The target was an ATP-binding protein from Actinomycetes.

Target sequence: MTDNAFVVVSGLPASGKSTLGRHLAAALGWSVIDKDAILESLYDSLGVGDHAWRYRLSRASDDILFTLAGHAKHAVLDNWWHHDTAPDRLHQLNARIIEVHCDCDPALVAERFQTRTRHPGHLDQDLTREEIAERVATWMTSPGPLRLGGPLLTIDTSQPVDITALAKEIDALLLG

Starting binder sequence: MKDFKISLSDLKASDFDEFSENFFDELVEFALKALENGTSPEEVEDFFVSNKEFDDFDFGFDIFIEARRRYERR

This is the structural model for those sequences.
Amino acid sequence: MTDNAFVVVSGLPASGKSTLGRHLAAALGWSVIDKDAILESLYDSLGVGDHAWRYRLSRASDDILFTLAGHAKHAVLDNWWHHDTAPDRLHQLNARIIEVHCDCDPALVAERFQTRTRHPGHLDQDLTREEIAERVATWMTSPGPLRLGGPLLTIDTSQPVDITALAKEIDALLLG
Amino acid sequence: MKDFKISLSDLKASDFDEFSENFFDELVEFALKALENGTSPEEVEDFFVSNKEFDDFDFGFDIFIEARRRYERR
């Protein structure tokens, strides 16, 4: 059996993915590899730029995430995964993968995203409030887990999450 | 600039120079042409937001918004 295993956390922006991923990694004794943390570090180190610059750094942060995952035995991977591209890259890790999908009330997601401030490198300030609302609305027609072919745990992140119970369930799945 | 409807299967990352200073603007012009040729704003938005060739949800949305802004100003 392979010793390499990952928890892939999926869900919409503002669905609680990053908080759940950090807490779950701590409970498992694993590292978290968070695309937005990497990307924001690149913004801080290399500067905020225009849309082409942001895109280049975003792609670099995805490549860094997979490079780090490829060197890890265990990690929680947190990203906003593209359904058409992420499964192939994740499967290339040649590891046991458990998907943890954050299922959050769409109204709560919309409220949280519209009221939060992200790092200026994301360029959200270039959008009007109406355009931000429109962007969030496009997410409501596309939400769903990646369905990577292994175990899938759907977690209601509109409510407090029992991280200890979740970590125990994940440990049990990895033993099977 | 292409004059036909965009198909997801026809668009490849290798068709764009992401290191060009014109990269974003070229994609905006592509989206603008689609709007000018009668493709609905909803269809253009869905194309760029969902397009795996960019592999970044914010980038695709930003292309569409800028194209729509230009389209509405003409």

Every structure and outcome described here was computed, and none rests on a measured affinity.

The first mutant carried F61Q, and its predicted effect was neutral. In the binder's third helix, Phe61 had packed against the target's Leu127, Glu134 and Arg135. Glutamine kept the packing on Arg135 and hydrogen-bonded to Arg135, Thr138 and the backbone of Glu134. Polar contacts apparently made up for the lost ring, and the starting design remained the best design so far.

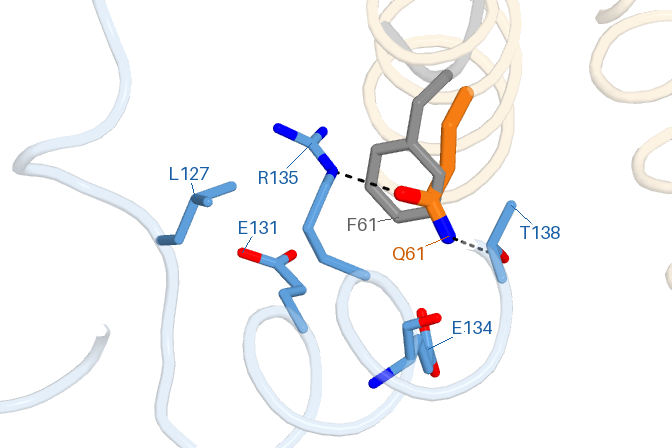
F61Q near the target's Leu127, Glu134, Arg135 and Thr138, with the old side chain gray, the new one orange and target residues blue. Here and below, any dashes link polar atoms that lie close in one sampled model; the text follows the consensus of the predictions, so the two can differ.

D62R, in the same helix, came out level in the prediction and was not kept. The binder's Asp62 had hydrogen-bonded to the target's His51 and rested against it. Arginine reached further, adding packing on Arg54, Leu123 and Leu127, a salt bridge with Asp124 and hydrogen bonds to the backbone of His122 and Leu123. Repulsion from the target's nearby Arg54 and Arg118 may have canceled those gains.

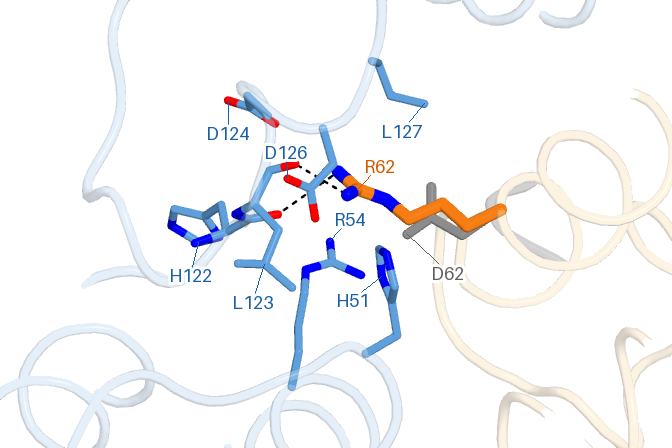
D62R with the target's His51, Arg54, His122, Leu123, Asp124 and Leu127.

Together, S50A, F61I, R68N and R69L were computed to be unfavorable. The binder's Arg68 and Arg69 had formed salt bridges with the target's Glu134 and Glu131, respectively, and their neutral replacements lost both. Ile61 packed on the target's Arg135 and Thr138, while position 50 remained peripheral. Lost charge pairing was a plausible cause, though no mutation was tested separately.

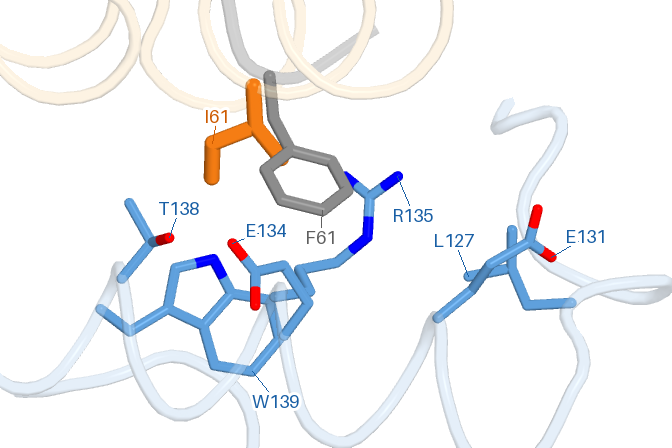
F61I among the target's Leu127, Glu134, Arg135 and Thr138.

D55N left predicted binding about the same and was not adopted. In the loop before the third helix, the binder's Asp55 had hydrogen-bonded to the target's Thr85 but also lay near the target's Asp62. Asparagine held no lasting contact, so relief from that repulsion may have balanced the lost bond.

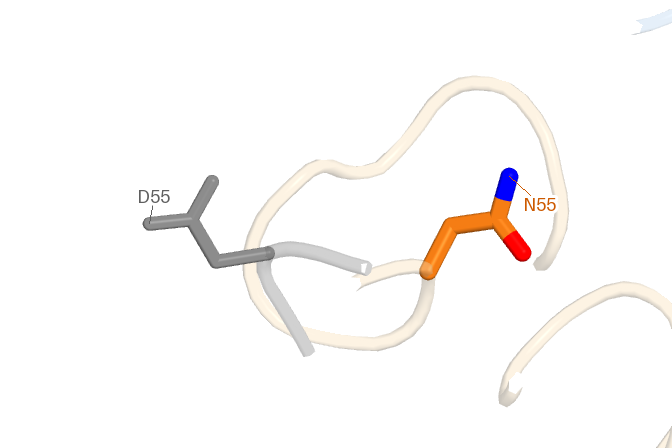
D55N with the old binder laid onto the new pose and no target residue close enough to draw.

A mutant with E18Q, D55S, F59A and F61W fell far behind in the prediction. The binder's Gln18 lacked the salt bridge that Glu18 had made with the target's Arg59. Phe59 had packed on the target's His51 and Tyr55, whereas alanine reached only Tyr55, and the binder's Asp62 lost its hydrogen bond to His51. Ser55 traded the target's Thr85 for a backbone hydrogen bond with His82, and Trp61 covered the old patch plus Glu131. Weaker contact around His51 may have contributed.

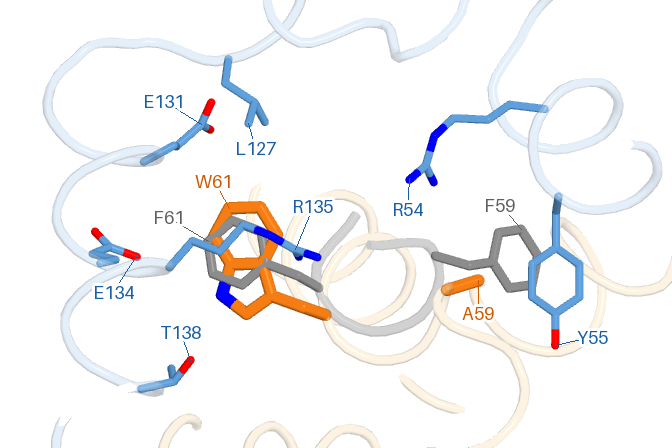
F61W and F59A with the target's Tyr55, Leu127, Glu131, Glu134 and Arg135.

The combination of E18R, F59M, F61L and R69W was predicted to impair binding severely. It removed two aromatic rings from the binder's third helix, along with the charges that had paired with the target's Arg59 and Glu131. The mutant could not be placed reliably on the target, so its contacts offered no explanation.

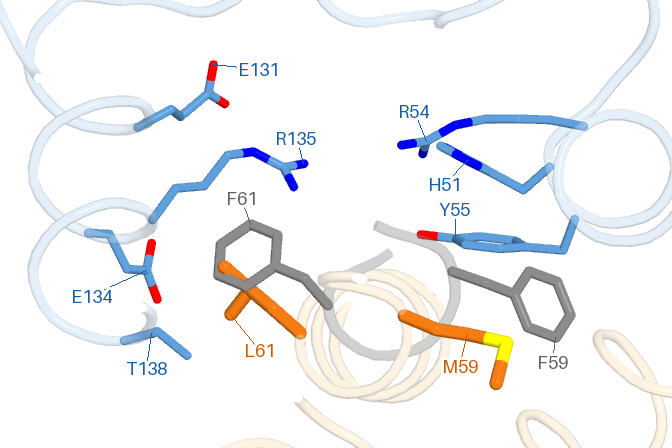
F61L and F59M with the target's His51, Tyr55, Glu134 and Arg135.

For E18R, K52L and F64M, the predicted effect was strongly negative. The binder shifted, and none of the new side chains settled against the target. Glu18's bridge to the target's Arg59 disappeared, although the binder's Asp55 took up that partner. Lys52's packing on the target's Asp84 also went, while Phe64 had only grazed Glu134. An arginine at position 18 might have been repelled by Arg59, but it was never tested alone.

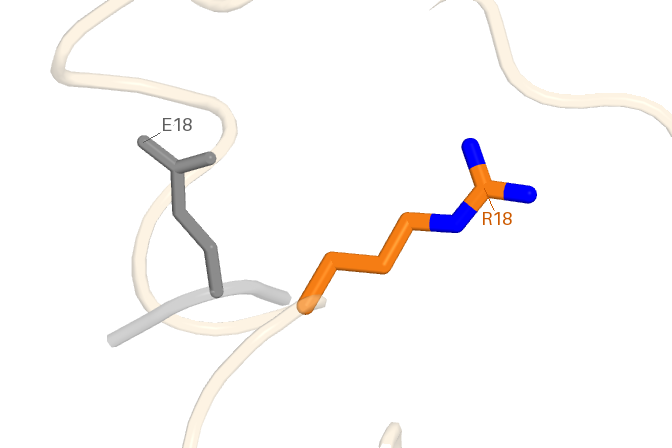
E18R with the old binder laid onto the new pose and no target residue within drawing range.

E45F, D55G and I65F were jointly computed to be highly unfavorable. In the binder's second helix, Phe45 replaced an acid near the target's Glu134 and packed on Thr138. Phe65 lay against Glu134, whereas isoleucine had lain against Glu131. Gly55 lost the hydrogen bond to the target's Thr85, and the binder's Glu18 lost its bridge to Arg59. The added rings may have crowded the interface, or glycine may have loosened the loop.

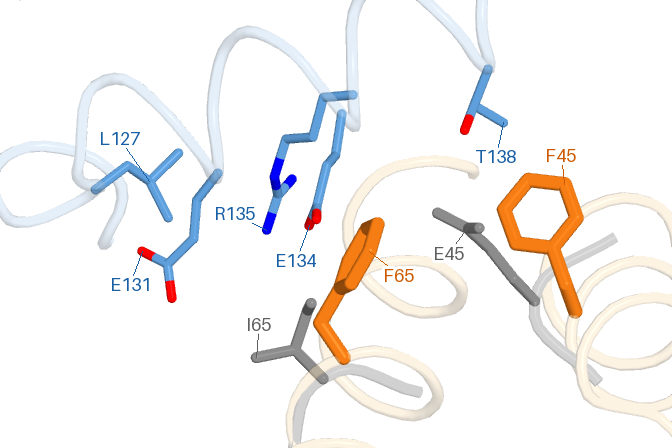
I65F and E45F beside the target's Glu131, Glu134 and Thr138.

The mutant bearing D56T, F61N and D62Q came out far behind, with no dependable predicted pose. The binder's Asp56 had formed a salt bridge with the target's Arg54, hydrogen-bonded to Ser58 and packed on Tyr55. Since positions 61 and 62 had each tolerated another substitution, suspicion fell on the loss of Asp56, though this remained an inference.

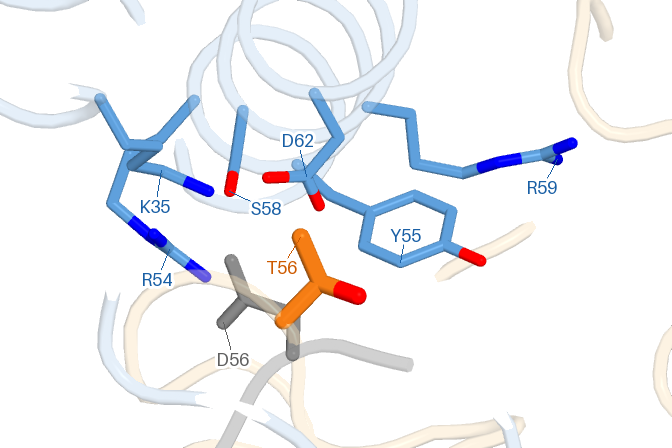
D56T near the target's Arg54, Tyr55 and Ser58, with the mutant laid onto the earlier design's pose.

F54L was predicted to improve binding, and this mutant became the best design so far. Both residues at this loop position made a backbone hydrogen bond with the target's Tyr55, so the direct contact did not explain the gain. Elsewhere, the binder's Glu45 gained a hydrogen bond to the target's Thr138, and Asp55 replaced Glu18 as the partner of the target's Arg59. The smaller side chain perhaps let the loop settle differently.

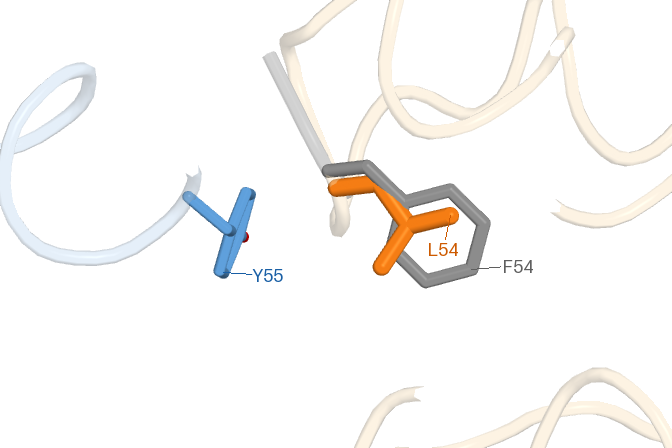
F54L next to the target's Tyr55.

Adding F19N, E21K, F23Y and D55Y to that design had a large negative predicted effect. The binder's Tyr23 lost the packing that phenylalanine had made on the target's Tyr55, and Leu54 lost its hydrogen bond to that same residue. Tyrosine at binder position 55 lay on the target's Arg59 without the former salt bridge or the contacts with His82 and Thr85. Asn19 moved from the target's Arg56 to a hydrogen bond with Arg59, and Lys21 stayed marginal. The weakened hold on the target's Tyr55 was one possible cause.

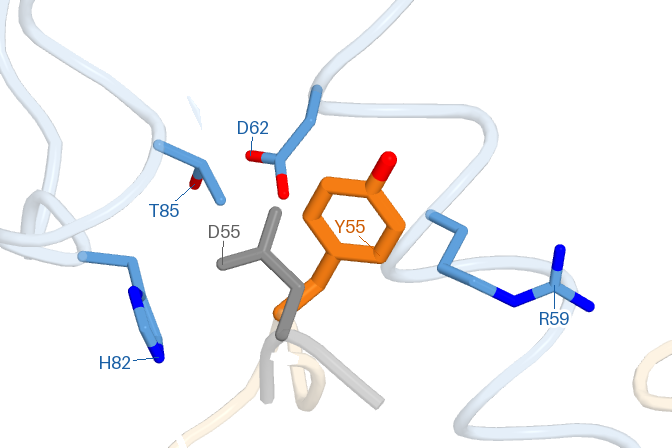
D55Y with the target's Arg59, Asp62, His82 and Thr85.

F23I, D62H and I65A together came out ahead in the prediction and were carried forward alongside F54L. In the first helix, Ile23 kept the packing on the target's Tyr55 and added Ala52. His62 gave up aspartate's hydrogen bond to the target's His51 and its salt bridge with Arg135, but packed on both His51 and Leu127. Ala65 largely withdrew from the target's Glu131, which the binder's Phe61 now touched. A better fit of shapes was a reasonable inference, although no single mutation could be credited.

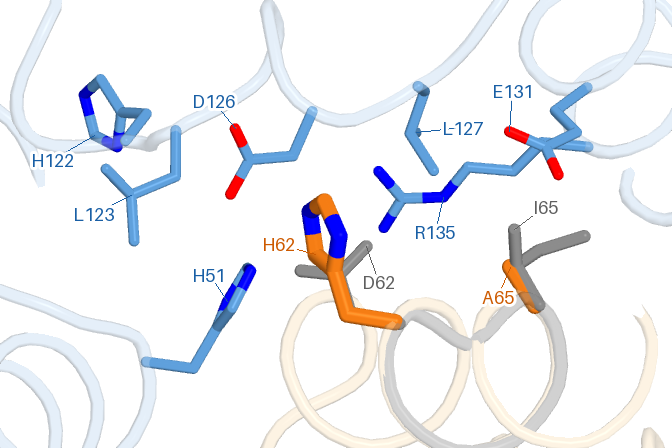
D62H and I65A among the target's His51, Leu127, Glu131 and Arg135.

N51F alone was computed to be very unfavorable, leaving no trustworthy pose. The binder's Asn51 had only brushed the target's His82, so lost contacts could hardly account for this. A bulky, hydrophobic ring may not have fitted there, or may have distorted the loop.

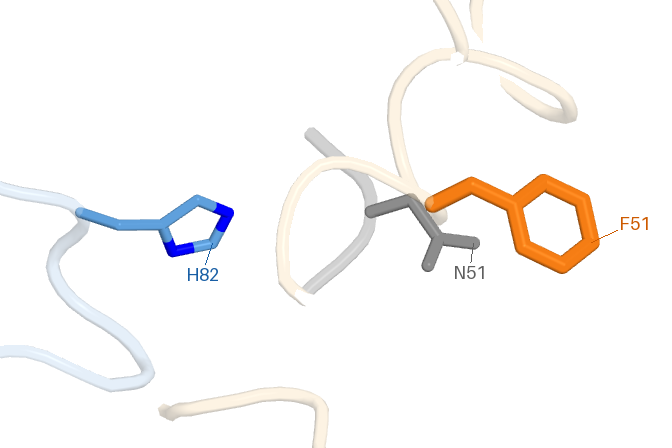
N51F by the target's His82, with the mutant laid onto the earlier design's pose.

E45Y, D58G, F59A and R68K were predicted to impair binding greatly, again without a reliable placement. In the best design so far, Asp58 formed salt bridges with the target's Arg54, Arg118 and Arg135, and Phe59 packed on His51 and Tyr55. Glycine and alanine could supply neither that charge nor that ring, and glycine also tends to destabilize helices. These were likely causes, but the changes at positions 45 and 68, both near the target's Glu134, could not be excluded.

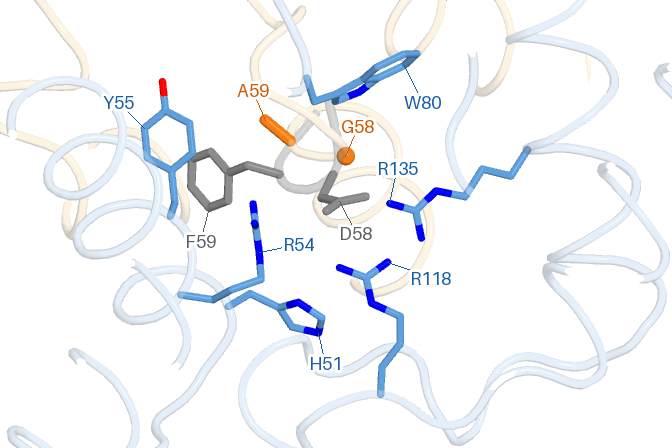
D58G and F59A with the target's His51, Arg54, Tyr55, Arg118 and Arg135.

N51S made no appreciable difference in the prediction, and the best design so far stood. Serine turned asparagine's glancing contact with the target's His82 into a backbone hydrogen bond. Set beside the phenylalanine result, this suggested that the position tolerated small polar residues much better than a large ring.

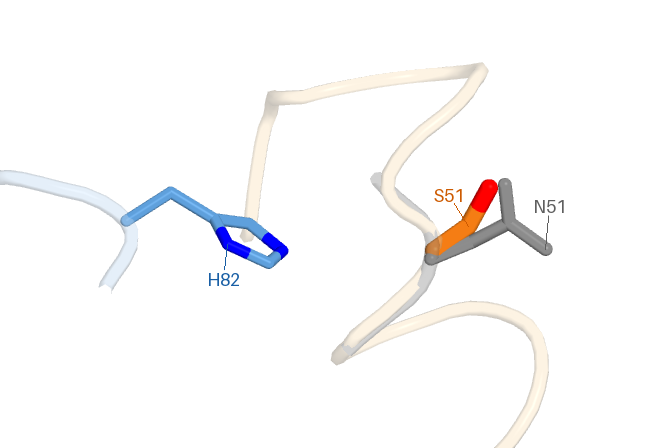
N51S beside the target's His82.

The predicted effect of E21D was negative. The binder's Glu21 had only skimmed the target's Ala52 and Arg56, while the shorter aspartate formed a salt bridge with Arg56. However, the binder's Asp55 lost its bridge to the target's Arg59. The new pairing may have drawn the binder into a less suitable position, and the mutation was dropped.

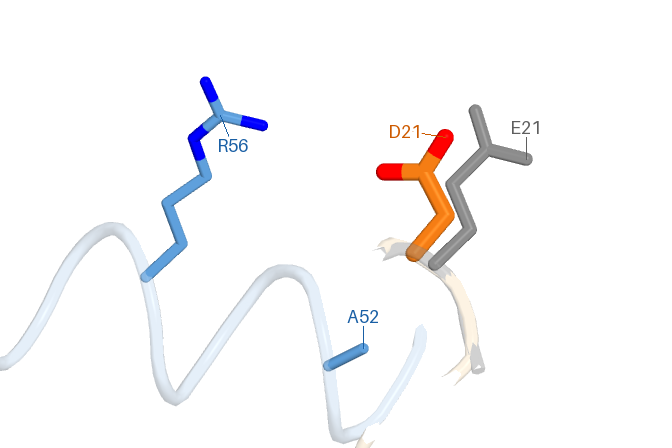
E21D with the target's Ala52 and Arg56.

The mutant combining E18P, F19D, E45K and N51S was computed to be favorable and became the best design so far. Glu45 had sat near the like-charged Glu134 of the target, whereas lysine formed a salt bridge with it and also hydrogen-bonded to and packed on Thr138. Pro18 lay against the target's Arg59 with a backbone hydrogen bond, and Asp19 left phenylalanine's contacts with Arg56 to take over the Arg59 bridge from the binder's Asp55. Ser51 again bonded to the target's His82. As N51S alone had been neutral, better charge matching was a plausible source of the gain, though it was not isolated.

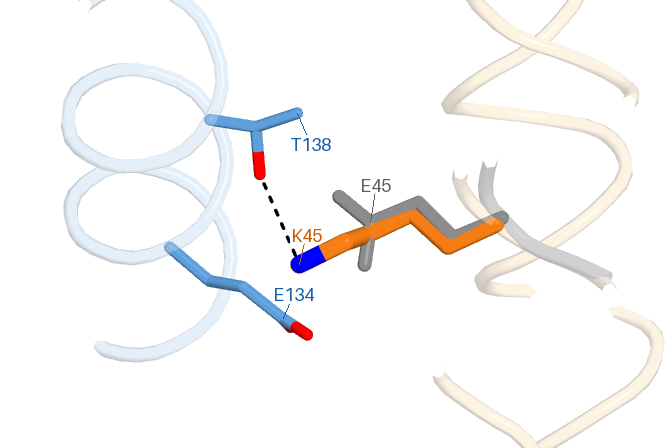
E45K with the target's Glu134 and Thr138.

That design was the best overall, carrying E18P, F19D, F23I, E45K, N51S, F54L, D62H and I65A. Its modelled interface was confident, and it came out far ahead of the start in the prediction.

Final binder sequence: MKDFKISLSDLKASDFDPDSENIFDELVEFALKALENGTSPEEVKDFFVSSKELDDFDFGFHIFAEARRRYERR

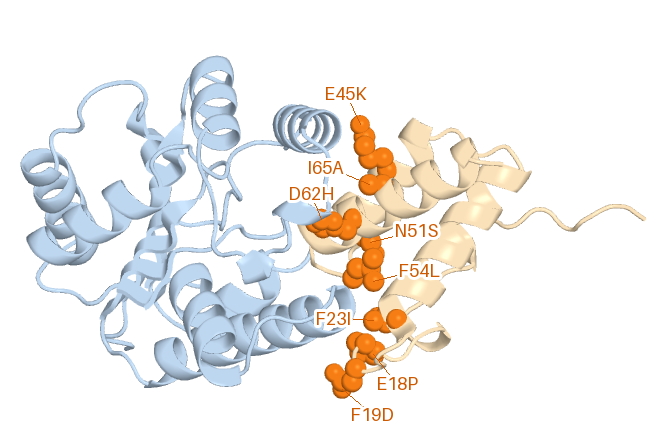
The whole final complex, with the target pale blue, the binder pale orange and side chains that differ from the start as orange spheres.

Overall, the predictions favored a binder that matched the target's charges patch by patch. Acids at binder positions 19, 56 and 58 faced the target's Arg59, Arg54 and the Arg118–Arg135 pair, respectively. Basic residues at 45 and 68 met the target's Glu134, and another at 69 met Glu131.

Among these charges, the favored design packed closely. The binder's Ile23, Phe24, Phe59 and His62 covered the target's Ala52, His51 and Tyr55, with His62 also reaching Leu127. Phe57 lay on the target's Trp80, Arg135, Thr138 and Trp139, and Phe61 on Leu127, Glu131, Glu134 and Arg135, although glutamine had served about as well at 61 in the starting design. In the binder's loop, the predictions preferred leucine to phenylalanine at 54 and a small polar residue at 51, near the target's His82.

The clearest things to avoid, according to the predictions, were phenylalanine at binder position 51 and aspartate in place of Glu21. Mutants that removed Asp56, Asp58, Phe59 or Arg69, or put arginine at 18, also fared poorly, but always with other mutations present. An added salt bridge did not by itself ensure a predicted gain, so each new contact had to be weighed against the repulsions it brought and the contacts it displaced.